Side-chain replacements in a nanobody against a YpoC-like domain

A lone tryptophan lies among the helices and loops that form this site on the target, a YpoC-like domain-containing protein from Bacillaceae. The binder is a 125-residue nanobody. All structures and effects below come from comparing computed models of the interface, and none is measured.

Target sequence: MAKRSEEISRLLEEWENIKNHLNQLFQERDTKNASKWMEKGIGLFEQFLLWTNEGALTPNDSIPNHQLTYKPVNIDERLAFIKARPALYHSYRQLSELMVEQEKLFAKKNIVKKNV

Starting binder: EVQLVESGGGLVQAGGSLRLFCAASGFTIRHYIMAWLRQAPGKRREWVAYILIRGIADYADSVRDRFTISRDNAKNTVSLQMNSLKPEDTAIYFCAAIGLALSPDTGSLVPNNHWGQGTQVTVSS

Structure prediction before any mutation:
């Protein structure tokens, strides 16, 4: 019944693990390994984006990010910057913000009035 | 079998504090965004606070800096600490779990939300 919520929860747990690695790698200024872990984080965000949008359930494929109903503002520009410069701490900060923004969008979309 | 039960409501003087609790049974809150909503007499229900799966909270402007939402996944509970209470905080407070499921028939995303019955908070001047 709540299978998508379990999938999302496990994705977010994996993101926390990736953040722990990234925090240490950036603190050590290990930009080569930070870039590799950022690629993993970007992939998780893109999966999260699809899993929280109905378009991700079509049998033929994912839809482009700009066509998604529930997405952060300026998502295409922000992701392009992050993908072009994954070793920057600013890119990590932006990716972290995107993850939170998407979870908040999911929350706001699904908060409904309780009627009796 | 799935249930959310609020407790901790009551009568309190303006400026006072109160802590609400929400206990879940029949499911684990770990996979849900948890929220508190309230409904004052004659008004529409409004959201008060929510706390994300990983614990980041957000608040309605009217309660920001006065209310704190917390979750305890191990105890399967959510709480709302309410400080500096005002008469306009008088309402029935509801706990909610906000989630998604896939319909086995269509494969479409559908809401999978659970709601409590509410607890009364009354703030006297």
């Amino acid at each position: 019944m709540a299978k998508r919520s379990e999938e999302i929860s496990r994705l977010l747990e994996e993101w926390e693990n990736i953040k722990n690695h990234l925090n240490q790698l950036f603190q050590e200024r290990d930009t080569k390994n930070a870039s590799k872990w950022m690629e993993k984080g970007i992939g998780l965000f893109e999966q999260f984006l699809l899993w929280t949008n109905e378009g991700a359930l079509t049998p033929n494929d994912s839809i482009p990010n700009h066509q998604l109903t529930y997405k952060p503002v300026n998502i295409d520009e922000r992701l392009a910057f992050i993908k072009a410069r994954p070793a920057l701490y600013h890119s990590y900060r932006q990716l972290s913000e995107l993850m939170v923004e998407q979870e908040k969008l999911f929350a706001k979309k699904n908060i409904v009035k309780k009627n009796v | 079998e799935v249930q959310l039960v609020e407790s901790g409501g009551g009568l309190v003087q303006a400026g006072g504090s109160l802590r609400l609790f929400c206990a879940a049974s029949g499911f684990t809150i770990r996979h849900y965004i948890m929220a508190w909503l309230r409904q004052a007499p004659g008004k529409r229900r409004e959201w008060v606070a929510y706390i994300l799966i990983r614990g980041i909270a957000d608040y309605a402007d009217s309660v920001r800096d006065r209310f704190t939402i917390s979750r305890d996944n191990a105890k399967n509970t959510v709480s709302l600490q309410m400080n500096s209470l005002k008469p306009e905080d008088t309402a029935i407070y509801f706990c909610a779990a906000i989630g998604l499921a896939l319909s086995p028939d269509t494969g479409s995303l559908v809401p999978n939300n659970h709601w409590g019955q509410g607890t009364q908070v009354t703030v006297s001047s």

Numbering is sequential along each chain, without an antibody scheme. Each mutant is made from the best design so far, called the parent, and compared with it.

In terms of predicted binding, I33V/I98G makes the binder far inferior to the parent. In the parent, I33 of CDR1 rests against target F106 and A107, and I98 of CDR3 against target N110 and I111. The mutant cannot be placed reliably. Both replacements remove nonpolar surface facing one helix, a plausible cause, though their shares are unknown.

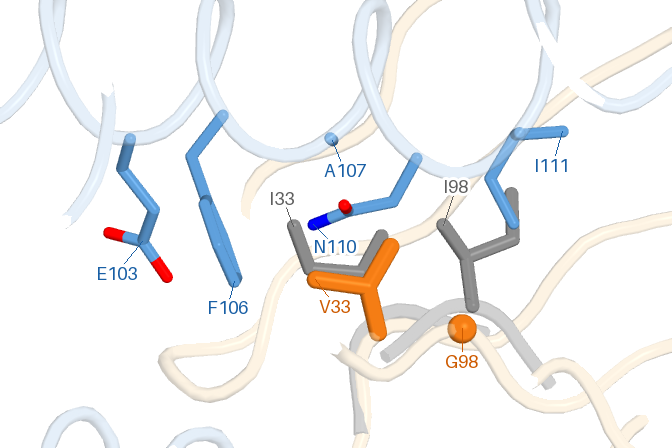
I33V/I98G near target E103, F106, A107, N110 and I111, with old side chains gray, new ones orange and target residues blue. These views use one predicted model apiece and draw its polar contacts as dashes; the text goes by what most predictions agree on, which may be fewer bonds.

Swapped into the parent, N113S severely impairs modelled binding. This CDR3 asparagine only grazes target N110, yet the serine mutant has no dependable docking position. The contacts do not explain so large an effect.

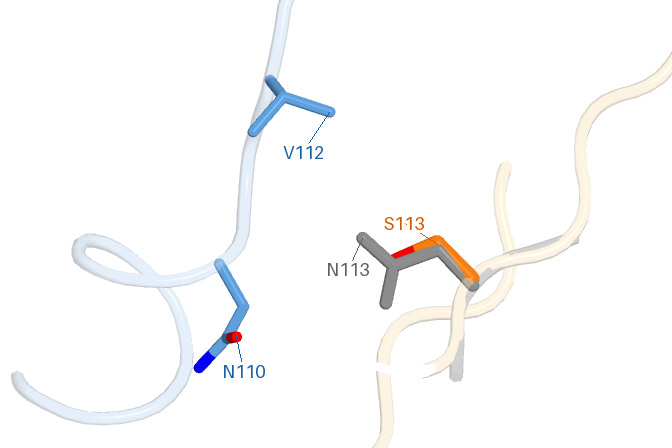
N113S laid onto the parent's pose, beside target N110 and V112.

Mutant D58E/N113V is predicted to be affinity-enhancing and becomes the parent. In CDR2, D58 has no stable partner, whereas the longer E58 reaches target K104 and forms a salt bridge. Binder V113, like the asparagine, only brushes target N110, while binder I33, L37 and Y50 add packing along the same helix. The charge pair is an attractive explanation, but neither replacement is tested alone.

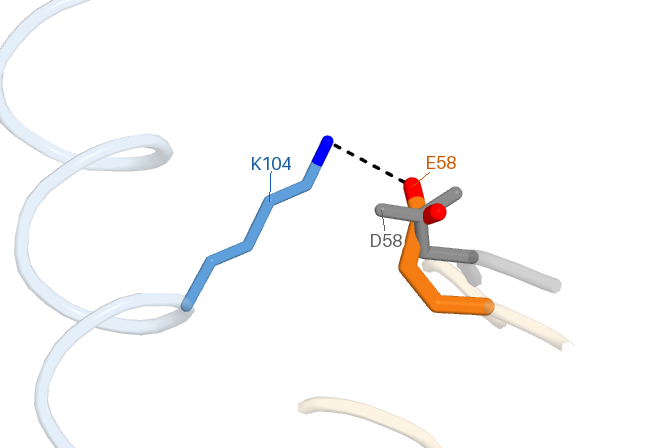
D58E beside target K104.

The computed verdict on L52V/L109N is a large loss in affinity. Binder L52, in CDR2, lies against target E103 and K104. Binder L109, in CDR3, covers target W51 and L57 and shares a backbone hydrogen bond with target G55. No reliable complex emerges, perhaps because shortening one leucine and making the other polar weakens packing in separate places.

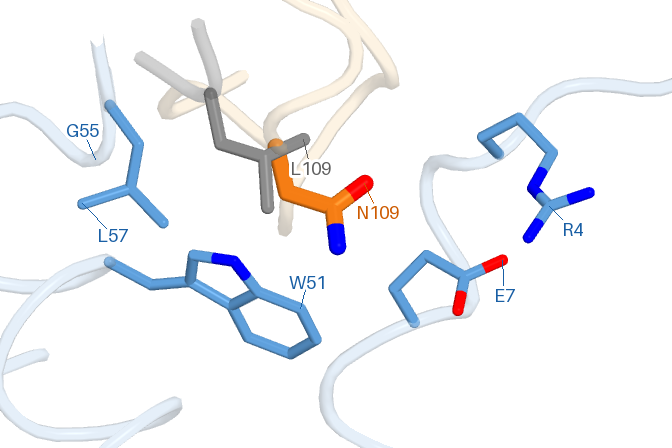
L109N among target R4, E7, W51, G55 and L57.

The Y50N/S108Y mutant is expected to bind better, and both replacements are carried forward. In CDR2, Y50 presses against target K104, A107, K108 and I111, a surface that N50 hardly reaches. In CDR3, Y108 lies across target E54, G55 and A56, which serine only skims. The salt bridge from binder E58 also moves from target K104 to K108, possibly using room that Y50 vacates.

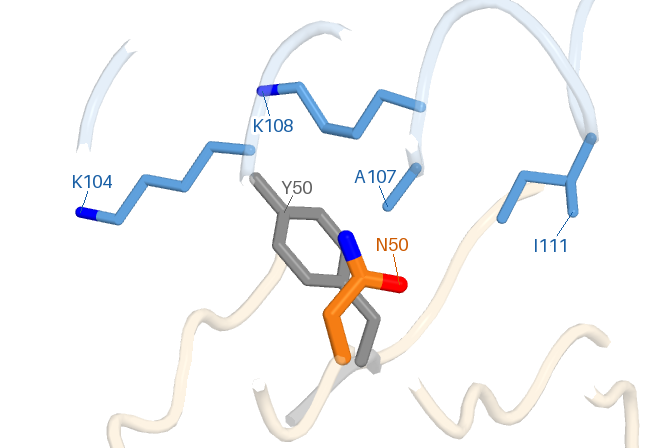
Y50N facing target K104, A107, K108 and I111.

The modelled grip of the Y108S mutant neither tightens nor loosens, and the parent keeps its tyrosine. Restoring serine gives up most of the contact with target E54, G55 and A56 at no evident cost. This points to Y50N as the main source of the preceding gain.

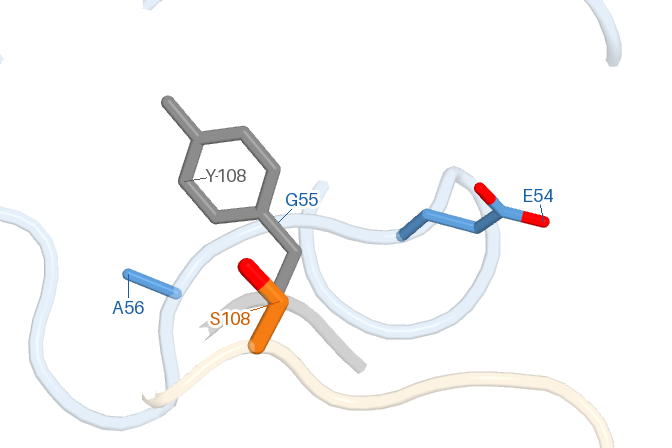
Y108S beside target E54, G55 and A56.

For target binding, V113L is predicted to leave the binder much inferior to the parent. Valine barely reaches target N110 and I111. Leucine does settle against N110, but binder W115 loses its packing on target I111. Since serine also fares badly, this position may need a side chain of intermediate size to support CDR3.

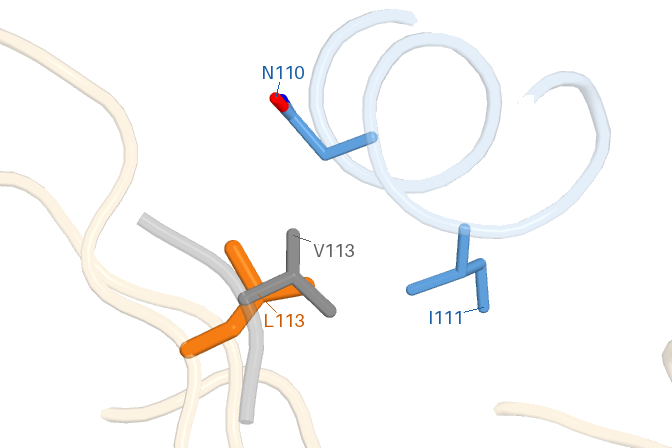
V113L near target N110 and I111.

Introduced into the parent, G99R sharply reduces computed binding. This CDR3 glycine sits at the edge of contact with target S5 and F106, and the arginine mutant yields no trustworthy pose. There may be too little room for a long charged side chain, or the loop may need glycine's backbone freedom.

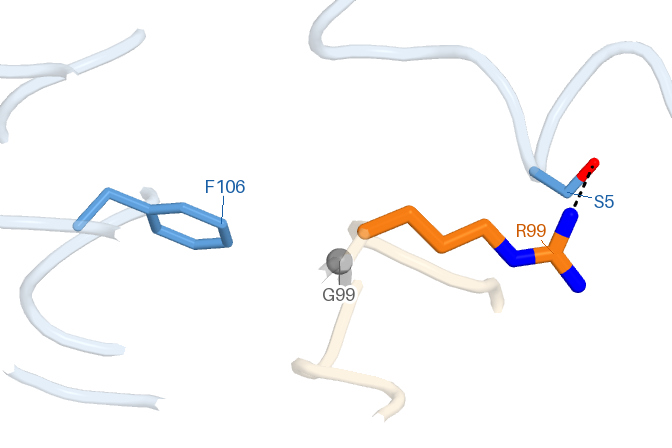
G99R near target S5 and F106.

Mutant Y32E/E58S is classed by the prediction as affinity-lowering. In CDR1, Y32 leans on target S5, whereas E32 forms a salt bridge with target R4. Binder S58, however, loses the bridge to target K108 and most contact with K104, and binder L109 loses its backbone bond to target G55. The new charge pair apparently fails to offset these losses.

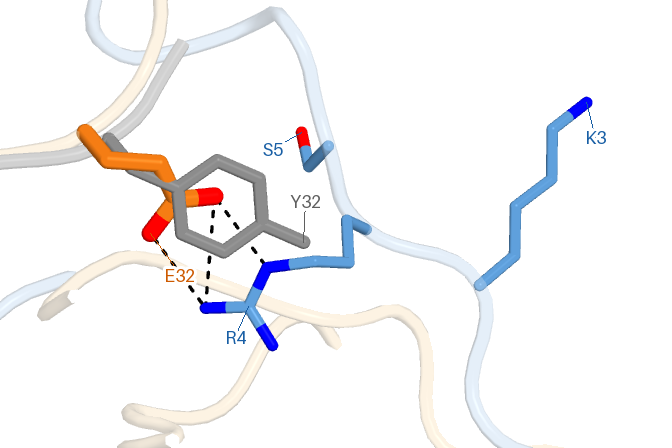
Y32E beside target K3, R4 and S5.

For N112D, the models indicate a gain in affinity, and this mutant becomes the parent. The CDR3 asparagine just grazes target K3, and the aspartate just grazes target R4. Elsewhere, binder R54 gains packing on target E16, and binder L100 on target W51. A negative charge may suit the basic N-terminal segment, although direct contacts at this position explain little.

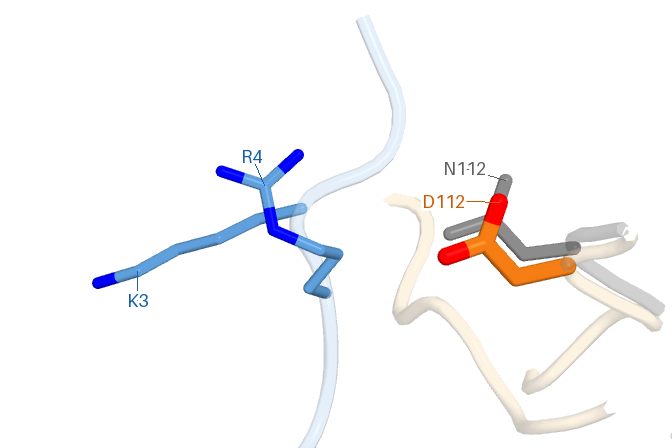
N112D near target K3 and R4.

The E58S/L100F mutant is predicted to bind far worse. Binder L100, in CDR3, fits against target I8, W51 and F106. Phenylalanine keeps I8 and F106 but exchanges W51 for target R4, S5 and F48, and the binder shifts. Binder S58 again forfeits the bridge to target K108. The ring may be too bulky for the original fit, but its effect is not isolated.

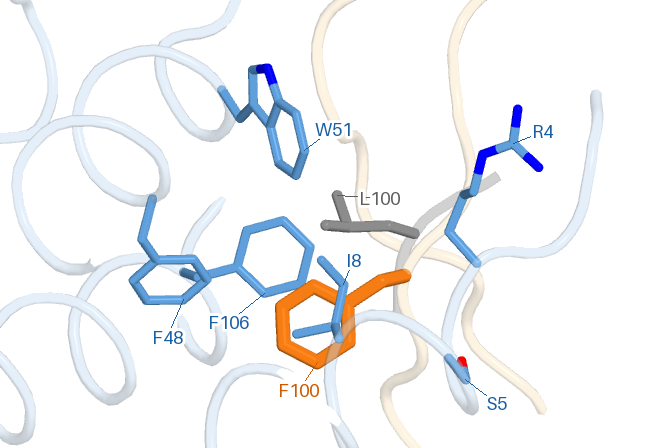
L100F among target R4, S5, I8, F48, W51 and F106.

The computed grip of the I33N/L102F mutant loosens. Binder I33 spans target E103, F106 and A107, while N33 retains only A107. In CDR3, F102 preserves the leucine's backbone bond to target K3 and its packing on target L57. Lost nonpolar contact at binder position 33 is the likelier cause, though the pair does not establish it.

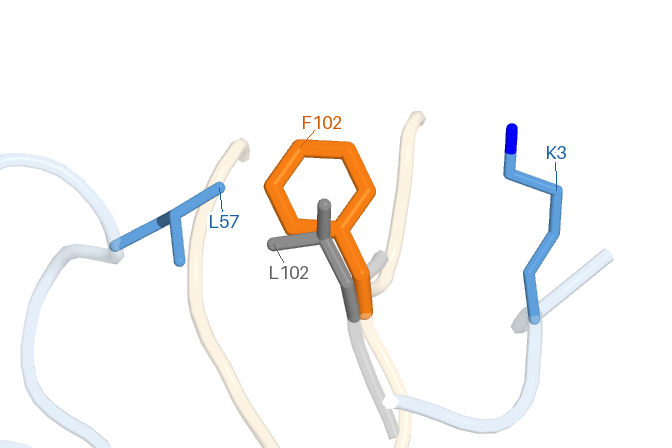
L102F beside target K3 and L57.

In predicted binding, I98D/L109D falls far below the parent. Binder I98 covers target F106 and I111, and binder L109 covers target W51 and L57. In a shifted pose, D98 moves to target N110 and V112, while D109 forms salt bridges with target R4 and K109. These new contacts seem a poor substitute for burying hydrophobic surface.

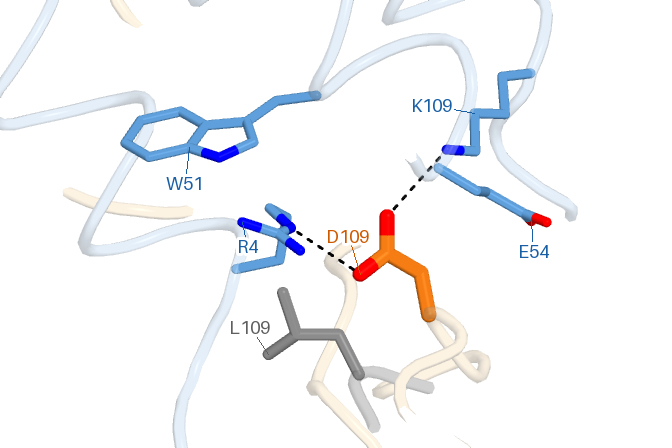
L109D with the parent laid onto the new pose, near target R4, W51, E54 and K109.

Placed in the parent, H31R/L102E greatly impairs expected binding. In CDR1, R31 trades the histidine's hydrogen bond to target S9 for a salt bridge with target E6. Binder E102 loses both the backbone bond to target K3 and the packing on target L57, and binder G107 loses its backbone bond to L57. This part of CDR3 appears to lift away.

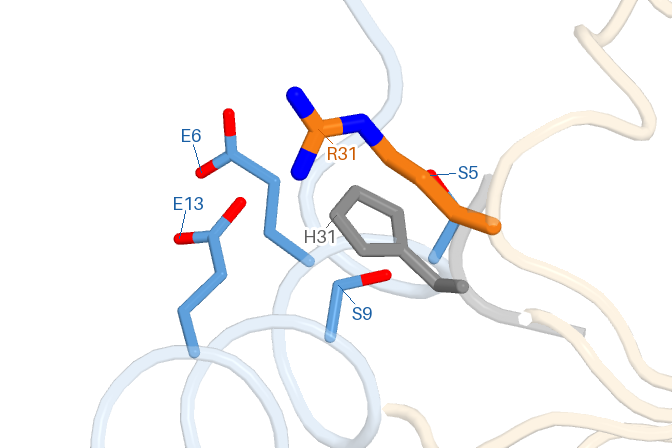
H31R among target S5, E6, S9 and E13.

Mutant Y108A/D112N is modelled as strongly affinity-lowering. Binder A108 gives up the tyrosine's packing on target G55 and A56, while N112 stays marginally in touch with target R4 but carries no charge. Backbone bonds from binder G107 and L109 to the target loop disappear. Undoing the favorable N112D probably contributes, and the role of alanine is uncertain, given that serine is tolerated there in an earlier parent.

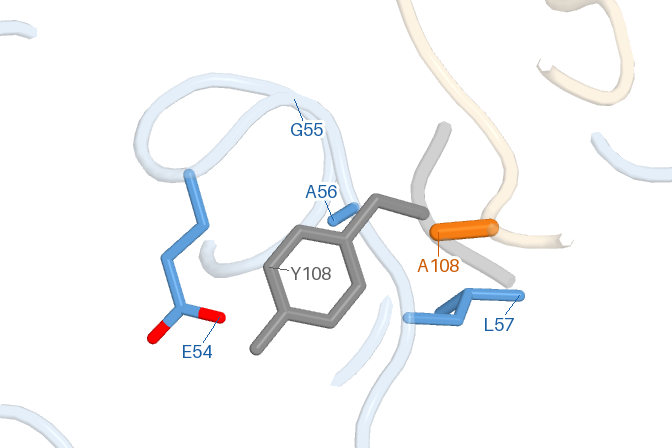
Y108A beside target E54, G55, A56 and L57.

The prediction for P104E is no real difference in affinity, so the parent is retained. This CDR3 proline rests on target M1. Glutamate keeps that contact, adds a backbone hydrogen bond to M1 and reaches target K3. Extra contacts with a presumably mobile chain end may be worth little.

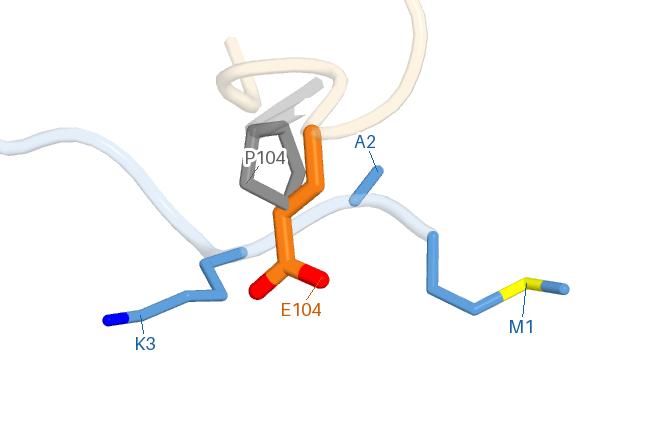
P104E near target M1, A2 and K3.

The H31F/I53P mutant is expected to bind much worse. Binder H31 hydrogen-bonds to target S9, while I53, in CDR2, meets target I8 and L12 and bonds through its backbone to target E103. The mutant finds no convincing pose. Phenylalanine lacks a polar group and proline lacks a backbone NH, so either could remove a useful bond.

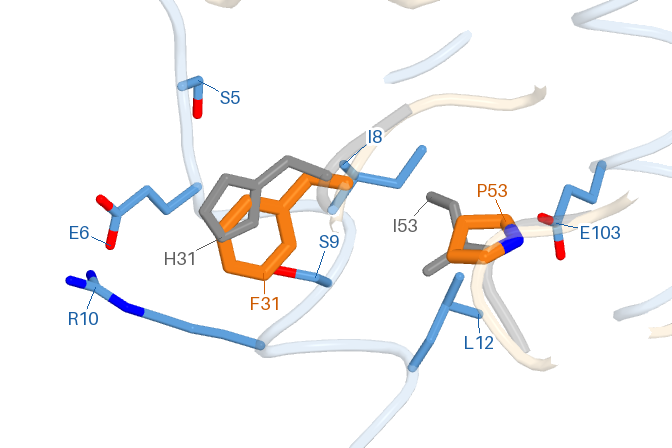
H31F/I53P laid onto the parent's pose, near target E6, I8, S9, L12 and E103.

The best design overall carries Y50N/D58E/S108Y/N112D/N113V. It is predicted to bind far better than the starting binder, with a confidently modelled interface.

Final binder: EVQLVESGGGLVQAGGSLRLFCAASGFTIRHYIMAWLRQAPGKRREWVANILIRGIAEYADSVRDRFTISRDNAKNTVSLQMNSLKPEDTAIYFCAAIGLALSPDTGYLVPDVHWGQGTQVTVSS

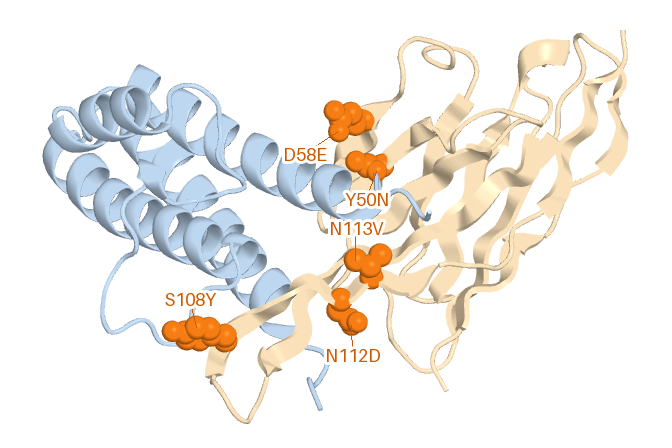
The final complex, with the target pale blue, the binder pale orange and side chains that differ from the start as orange spheres.

The predictions favor aliphatic side chains over the target's hydrophobic patches: binder I33 and I98 around target F106, binder I53 on target I8 and L12, and binder L100, L102 and L109 around target W51 and L57. Backbone hydrogen bonds tie CDR3 to target K3, S5, G55 and L57, and binder H31 supplies a polar partner for target S9. Most of this evidence comes from paired replacements, so individual contributions remain inferred.

Around that core, the models prefer acidic residues near basic ones, with binder E58 facing target K104 and K108 and binder D112 near target R4. Within the binder they also favor asparagine over tyrosine at 50, glycine at 99 and a medium-sized residue such as valine at 113, while tolerating glutamate at 104 and serine at 108. They argue against shrinking the core side chains, making them polar or charged, and adding bulk at 99, 100 or 113, even where the change brings a new salt bridge or more contact.